# Substitutions in a minibinder against a Eubacteriales four-helix bundle protein

The surface covered by the binder was a mostly helical face of a four-helix bundle protein from Eubacteriales, together with an adjoining loop near the N-terminus. It presented aromatic and aliphatic side chains interspersed with charged ones. The structures described here were computed, as was every verdict on whether a change strengthened, weakened or preserved binding; nothing was measured.

Target sequence: MEYVQDVNDDMLVLESREDYLDNVKHYMNLKVWQKSHQLAINMYKLTNKFPPDERYGMTNQIRRAVASIPTNIAEGHGRNSFGDFKRFISISIGSANEVEYLLLLSKDLGYINQESYEMLSKDLLIVLKMLQALKRAIEAKCNQNRL

Starting binder, 84 residues: MTDKTKEEQFEEYLDLREEAAEILKDEDDPLRQEVKDDLAELHFAITVVNYPDSTEEEKEDAAERMEELKEEIKEKLREARERR

Predicted complex (target, then binder):
């Protein structure tokens, strides 16, 4: 039996194609999006140096996780409710935590040196703190709207 | 690097996203999550190609990745459709 579900944190559920296309320029003004986008660029460049045997393993996993951070910010920003926005920010936070682990694993496997690990971990922490602050700000708005 | 406009690239993304939603309805199907991850990376690649601060090398790499991801998504959706 198939169900049509209103899953607010599912990127496959598109509320409006026209609203999505209009929103593309607006989320790029968010500082957290800009920082996470630059982090993703830096991680793609770093993983170019990974062993070819990791192309469909570690390289792919890091790239998918780090790209998910800005993409879910963009998706949440385009939603019509603060509740939906908060949920997509939570997905971005989860992806940032995954990147944190994969960075550590990459260092322990010898794919990146300590200096690169520390620099990227610092940038990732900045993004994570900004995501958490944004989530708290959204939560405050959700509570105000309830009363 | 593609000559398609930003709008055309995002419309292709939305077309694939809508097709995935129609074909991959079972939230427990691992392929659904694989395609969602590919779509997120495709969105990122399209963004890099069209972001003003991207270098030419970053745009070229992203354009190549964009074409790879489109093919991977289409193949996964084709396989899912054939399982029916």
């Amino acid at each position: 039996m198939e169900y049509v579900q209103d899953v607010n944190d599912d990127m496959l559920v598109l509320e409006s194609r026209e609203d999505y296309l209009d929103n593309v320029k607006h989320y790029m003004n968010l500082k957290v999006w800009q920082k996470s986008h630059q982090l993703a660029i830096n991680m793609y460049k770093l993983t170019n140096k990974f062993p070819p045997d990791e192309r469909y393993g570690m390289t792919n996993q890091i790239r998918r996780a780090v790209a998910s951070i800005p993409t879910n910010i963009a998706e949440g920003h385009g939603r019509n409710s603060f509740g939906d926005f908060k949920r997509f920010i939570s997905i971005s936070i989860g992806s940032a935590n995954e990147v944190e682990y994969l960075l550590l694993l990459s260092k322990d496997l010898g794919y990146i040196n300590q200096e690169s690990y520390e620099m990227l971990s610092k940038d990732l922490l900045i993004v994570l703190k900004m995501l958490q602050a944004l989530k708290r700000a959204i939560e405050a708005k959700c509570n105000q709207n309830r009363l | 690097m593609t000559d398609k406009t930003k709008e055309e690239q995002f419309e292709e993304y939305l077309d694939l996203r809508e097709e995935a939603a129609e074909i991959l309805k079972d939230e427990d199907d691992p392929l659904r999550q694989e395609v969602k991850d590919d779509l997120a990376e495709l969105h990122f690649a399209i963004t890099v190609v069209n972001y003003p601060d991207s270098t030419e090398e970053e745009k070229e790499d992203a354009a190549e990745r964009m074409e790879e991801l489109k093919e991977e998504i289409k193949e996964k959706l084709r396989e899912a459709r054939e399982r029916r």

The binder laid its first helix against target R17, Y20, L21 and V24. Its second helix ran from the target loop at D10 to L12, past R64 and T71, to W33, H37 and I41, while its third reached target K45. A script chose the substitutions, and each candidate was built on and compared with the best design so far, the incumbent.

## 1. D37Q

Binder D37, in the second helix, lay against target R64 and formed a salt bridge with it. The binder bearing D37Q was predicted to outperform the starting design and became the incumbent.

Glutamine still rested on R64, now through a hydrogen bond, and binder T47 picked up target M28. With binder D38 and E41 close by, a neutral amide may have eased the crowding of negative charge while still giving the arginine a partner.

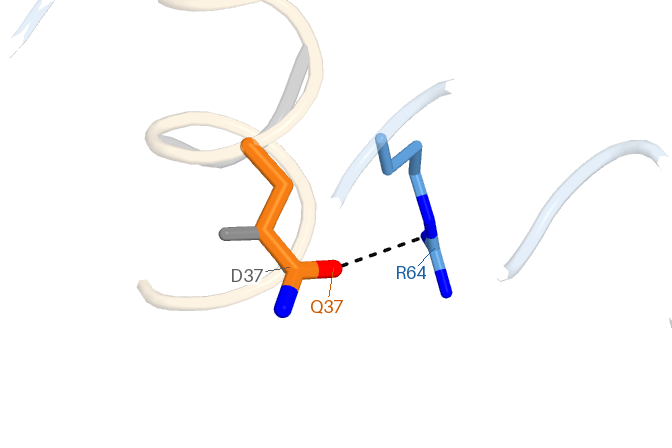
Binder D37Q beside target R64, with the old side chain in gray, the new one in orange and target residues in blue. Dashes in these pictures mark polar contacts in a single prediction; only those that persist from model to model count as bonds in the text.

## 2. K36M

Binder K36, in the second helix, paired with target D10 and leaned on M11 and L12. With K36M in place, the prediction was for looser binding, and the incumbent stayed.

Methionine found no lasting contact. Binder Y13 gained a hydrogen bond to target E75, but binder R17 lost its bond to the target M11 backbone. Lysine's charged tip probably helped hold the binder against this loop.

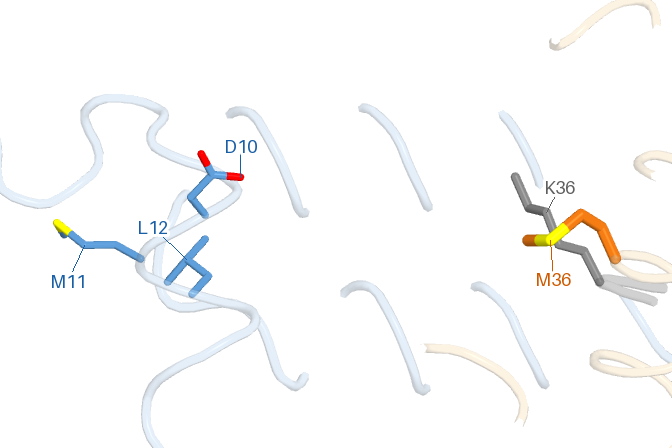
Binder K36M with target D10, M11 and L12.

## 3. K36L and V48A

This candidate replaced the same lysine and also binder V48, which sat on target H37 and I41 toward the end of the second helix. The K36L/V48A variant was predicted to bind far worse and was dropped.

Leucine kept only target L12, and alanine hardly reached H37 or I41. Losing a salt bridge and thinning a nonpolar contact could both have mattered, but their shares could not be separated.

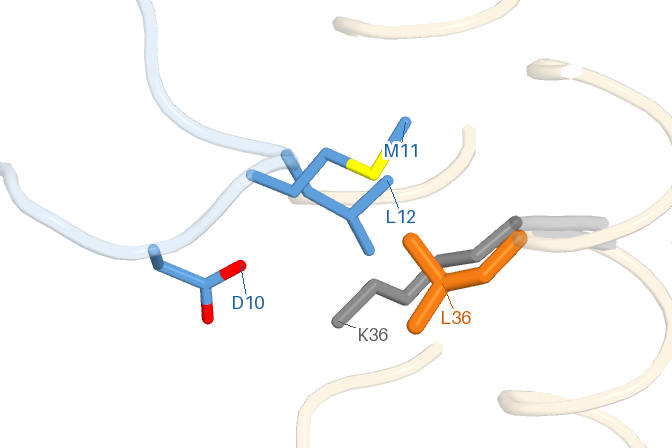
Binder K36L with target D10, M11 and L12.

## 4. D15E and E58R

Binder D15, in the first helix, formed a salt bridge with target R17. Binder E58, in the third, formed one with target K45 and lay against I41. After D15E and E58R, the binder was expected to bind much more loosely, and neither was kept.

No reliable bound arrangement emerged. Reversing the charge opposite K45 looked more disruptive than lengthening an acid, though this pair alone could not establish that.

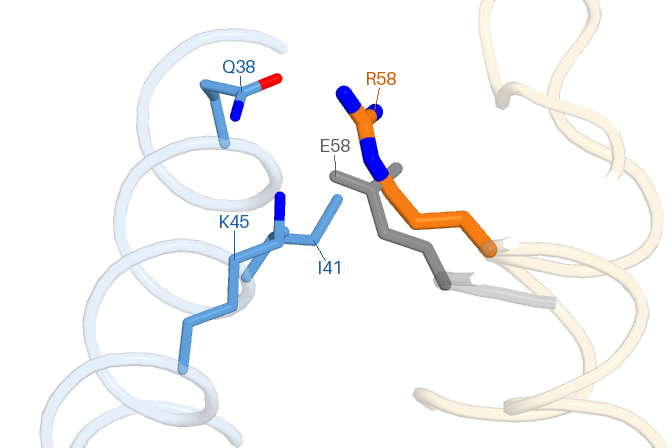
Binder E58R with target Q38, I41 and K45.

## 5. V48I

Here the valine on target H37 and I41, binder V48, grew by one carbon. The binder bearing V48I fell far below the incumbent in the prediction and was discarded.

Isoleucine touched I41 but no longer H37, and binder E58 lost its own contact with I41. The site may have had little room for extra bulk, although these modest shifts did not fully explain so large a drop.

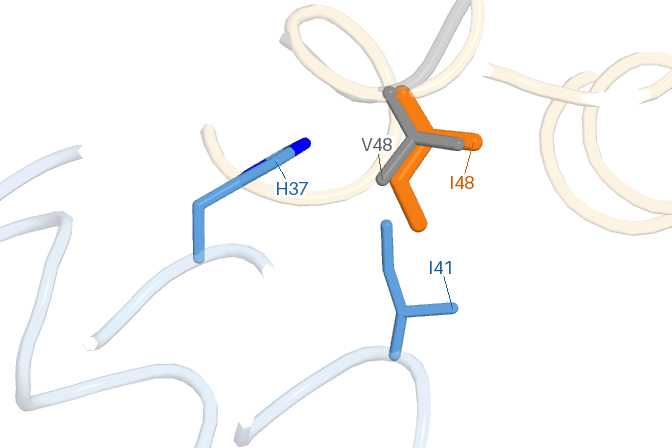
Binder V48I with target H37 and I41.

## 6. H43V

Binder H43, in the second helix, hydrogen-bonded to target Y20 and Y27 and nestled against Y27 and T71. With H43V, computed binding was much weaker, so histidine stayed.

The complex could not be modelled with confidence. Valine is shorter and has no polar side-chain atoms, so it presumably could neither fill the space nor satisfy the tyrosine hydroxyls.

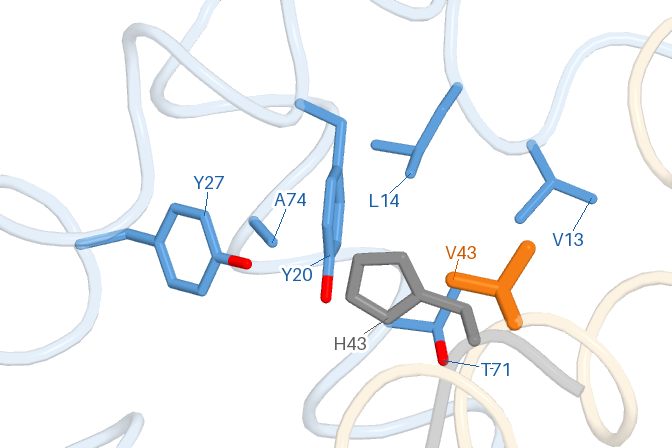
Binder H43V amid target residues including Y20, Y27, T71 and A74.

## 7. E58R

This time binder E58, the partner of target K45 and neighbor of I41, was changed alone. The E58R variant was predicted to bind far worse and was set aside.

Again no dependable pose was found, plausibly because an attraction to K45 had become a repulsion. This substitution was enough to account for candidate 4, leaving the effect of D15E unknown.

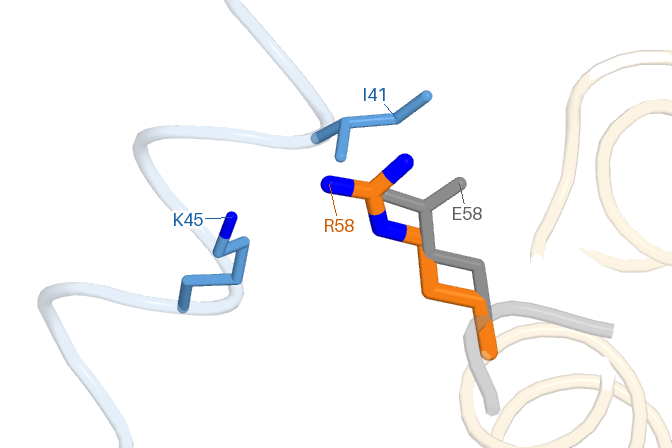
Binder E58R with target I41 and K45.

## 8. E41D and H43V

Binder E41, in the second helix, hydrogen-bonded to target Y44 and lay against Y44 and A67, while binder H43 engaged target Y20, Y27 and T71. After E41D and H43V, the modelled binding was far looser, and the incumbent held.

The binder had no convincing placement. Aspartate might have fallen short of Y44, but H43V had done this much alone, so E41D could not be judged.

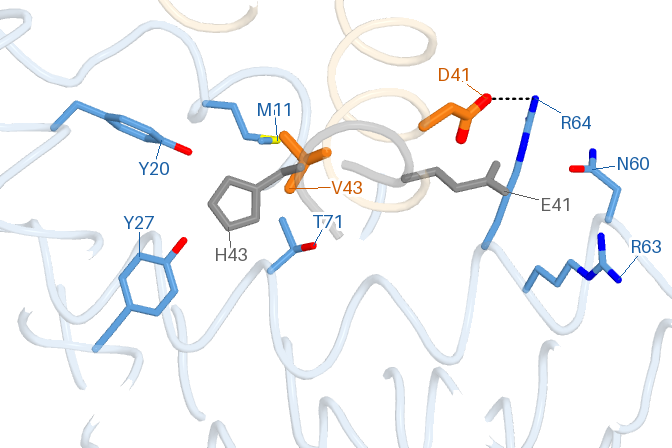
Binder E41D and H43V with target residues including Y20, Y27, R64 and T71.

## 9. L14D

Binder L14, in the first helix, was tucked among target L14, R17, Y20 and L21. The binder bearing L14D was predicted to underperform the incumbent and was not retained.

The pose shifted, leaving the aspartate near the like charge of target E75. Binder F10 moved from target V24 to K25, and binder E11 let go of target R17. A carboxylate was probably a poor occupant for this largely nonpolar site.

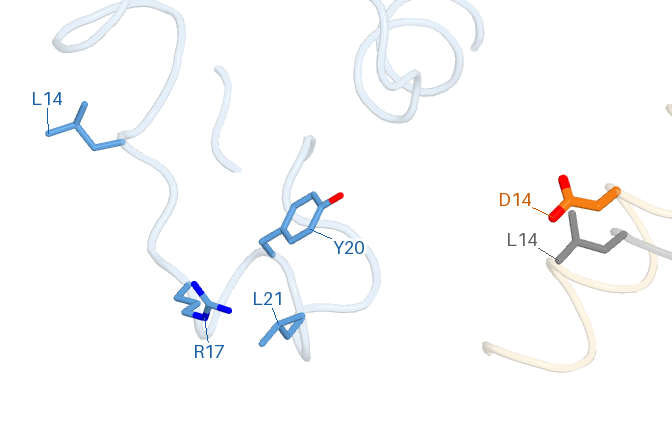
Binder L14D with target L14, R17, Y20 and L21.

## 10. F44A

Binder F44, in the second helix, occupied a pocket lined by target H37, A40, I41, Y44 and A67. With F44A, the calculation pointed to much weaker binding, and phenylalanine was kept.

No trustworthy complex resulted. A methyl group would leave most of that pocket empty, which suggested that the ring served as a central anchor.

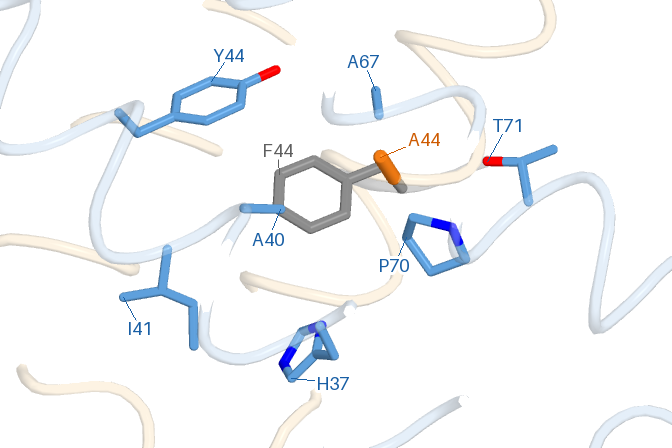
Binder F44A with target residues including H37, A40, I41, Y44 and A67.

## 11. Y51F

Binder Y51, in the loop after the second helix, rested on target W33 and H37. The Y51F variant was predicted to bind worse and went no further.

Phenylalanine touched the same residues, so the contacts did not explain the loss. The hydroxyl apparently contributed something, though it had no identified hydrogen-bond partner on the target.

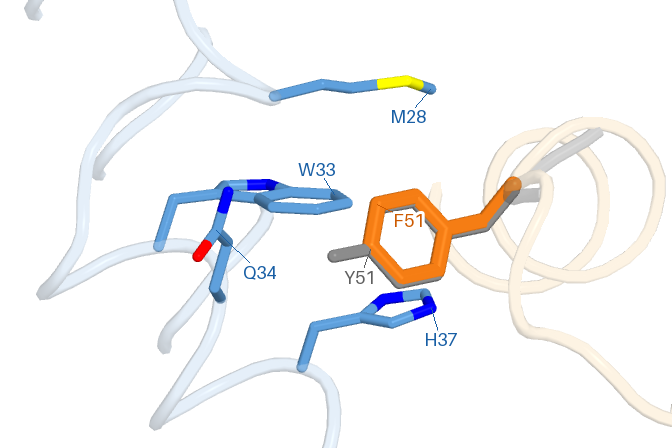
Binder Y51F with target M28, W33, Q34 and H37.

## 12. E41Y

Binder E41, hydrogen-bonded to target Y44 and touching A67, was now replaced alone. After E41Y, the binder was expected to bind far more loosely, and glutamate remained.

Tyrosine lay against Y44 without the hydrogen bond. Binder Q37 also lost its bond to target R64, and binder E58 its contact with I41. The bulky ring may have unsettled its neighbors while giving up a useful polar interaction.

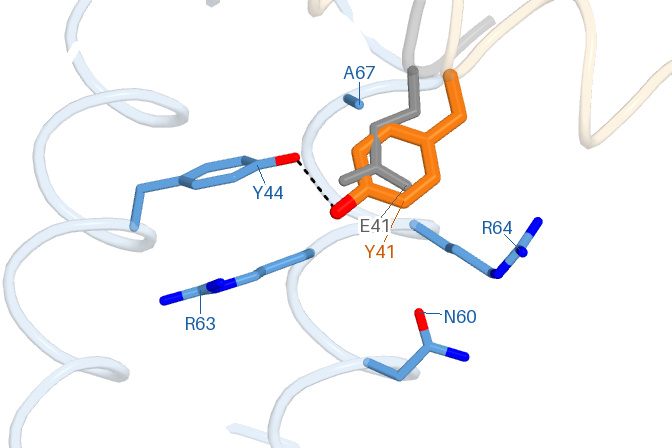
Binder E41Y with target residues including Y44, R64 and A67.

## 13. F10V

Binder F10, in the first helix, lay on target V24. The binder bearing F10V trailed the incumbent in predicted binding and was passed over.

Valine contacted target Y20 instead, and contacts loosened along the helix, including the backbone hydrogen bond between binder E11 and target R17. The smaller side chain probably could not span the gap to V24.

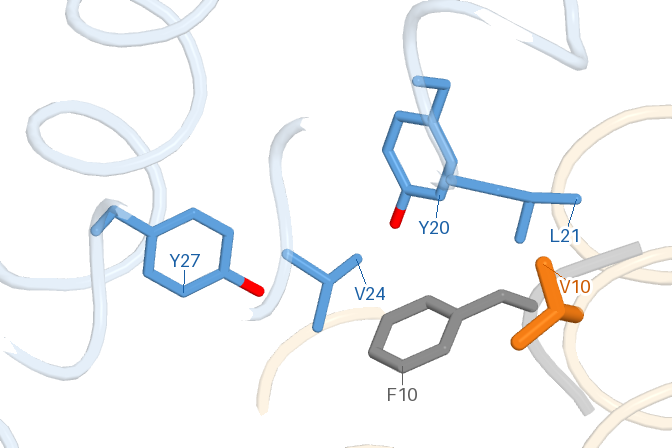
Binder F10V with target Y20, L21, V24 and Y27.

## 14. T47S and D53E

Binder T47, in the second helix, touched target M28 and W33, whereas binder D53, in the following loop, had no consistent target contact. With T47S and D53E, the prediction was for tighter binding, and this candidate became the incumbent.

Serine kept W33 and hydrogen-bonded to target Y27, while E53 still engaged nothing steadily. Binder F10 also reached Y27, and binder E11 traded target R17 for L21. Shedding a methyl group may have freed the hydroxyl to find the tyrosine, but neither substitution was tested alone, so the gain belonged to the pair.

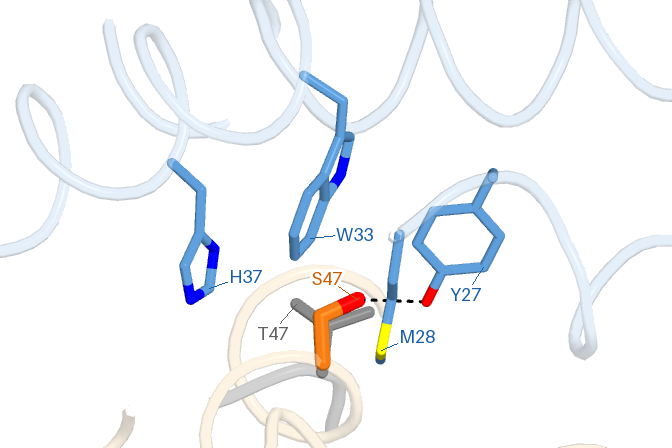
Binder T47S with target Y27, M28, W33 and H37.

## 15. Y51V

In the new incumbent, binder Y51 covered target M28 as well as W33 and H37. The Y51V variant was predicted to bind far worse and was rejected.

Valine retained W33 and H37 but missed M28. Binder F10 and S47 both lost target Y27, which hydrogen-bonded to binder H43 instead. Together with Y51F, this suggested that the site favored the whole tyrosine, both ring and hydroxyl.

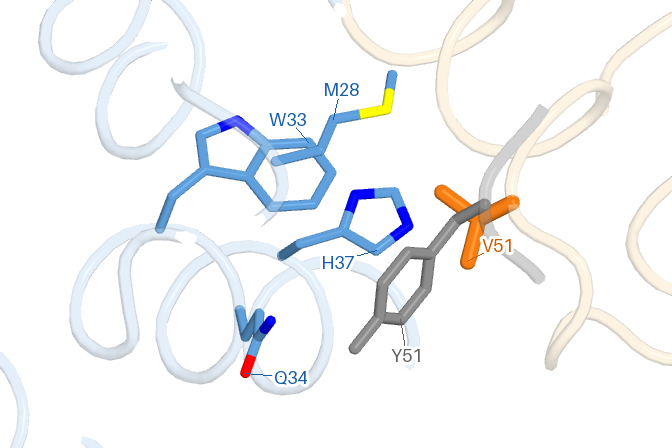
Binder Y51V with target M28, W33, Q34 and H37.

## 16. E41A and F44G

Binder E41 bonded to target Y44, and binder F44 filled the adjacent pocket between target H37, A40, I41, Y44 and A67. After E41A and F44G, computed binding was much looser, and the incumbent was unchanged.

No credible pose was obtained. Glycine would empty the pocket and could weaken the helix, consistent with F44A, but the contribution of E41A remained unresolved.

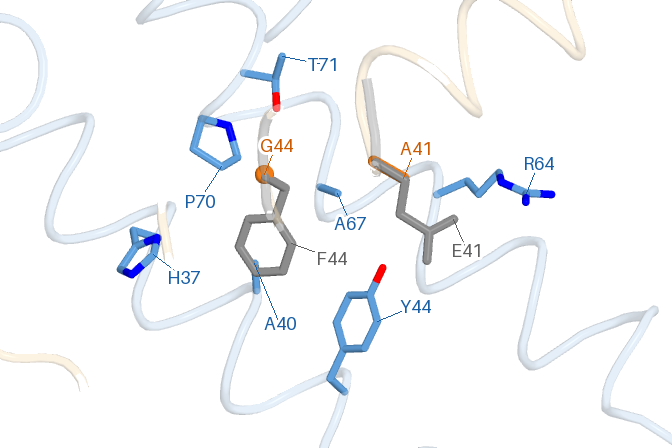
Binder F44G and E41A with target residues including H37, A40, Y44 and A67.

## 17. K6M

Binder K6, early in the first helix, only grazed target V24. The binder bearing K6M was predicted to outperform the incumbent and replaced it.

Methionine settled onto V24. Binder E7 gained target L21, binder F10 added target Y20, and binder E11 recovered its backbone hydrogen bond to target R17. A flexible, uncharged side chain probably suited the nonpolar patch better and helped seat this end of the helix.

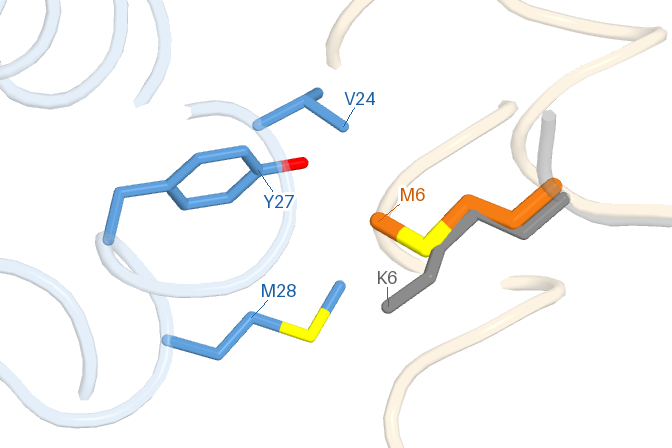
Binder K6M with target V24, Y27 and M28.

## The resulting design

The best design carried K6M, D37Q, T47S and D53E. It was predicted to bind far better than the starting binder, with a confidently modelled interface.

Final sequence: MTDKTMEEQFEEYLDLREEAAEILKDEDDPLRQEVKQDLAELHFAISVVNYPESTEEEKEDAAERMEELKEEIKEKLREARERR

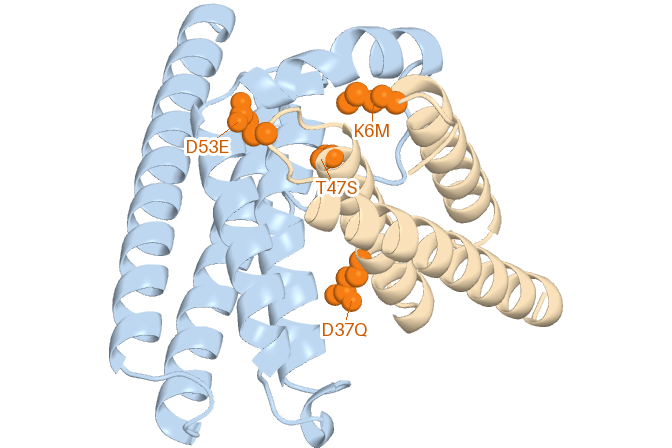
The whole final complex, with the target in pale blue, the binder in pale orange and the side chains that differ from the start as orange spheres.

## What this target wants from a binder

The predictions favored substantial nonpolar side chains on the target's Y20, L21 and V24 patch, supplied by binder M6, F10 and L14. They also favored binder F44 in the pocket by target A40 and Y44, valine rather than isoleucine at binder position 48, and binder Y51 over target M28, W33 and H37.

Around these, the predictions favored specific polar partners: binder K36 for target D10, binder Q37 for target R64, binder E41 for target Y44, and binder E58 for target K45. Binder H43 was preferred beside target Y27 and T71, and in the final model it hydrogen-bonded to target E75. Binder S47, bonded to target Y27, was supported only in combination with D53E.

On the binder, the predictions argued against shrinking the aromatic residues, putting an acid at position 14, or placing a positive charge opposite target K45. They also disfavored replacing the lysine at 36, the glutamate at 41 or the histidine at 43 with the more hydrophobic residues tried.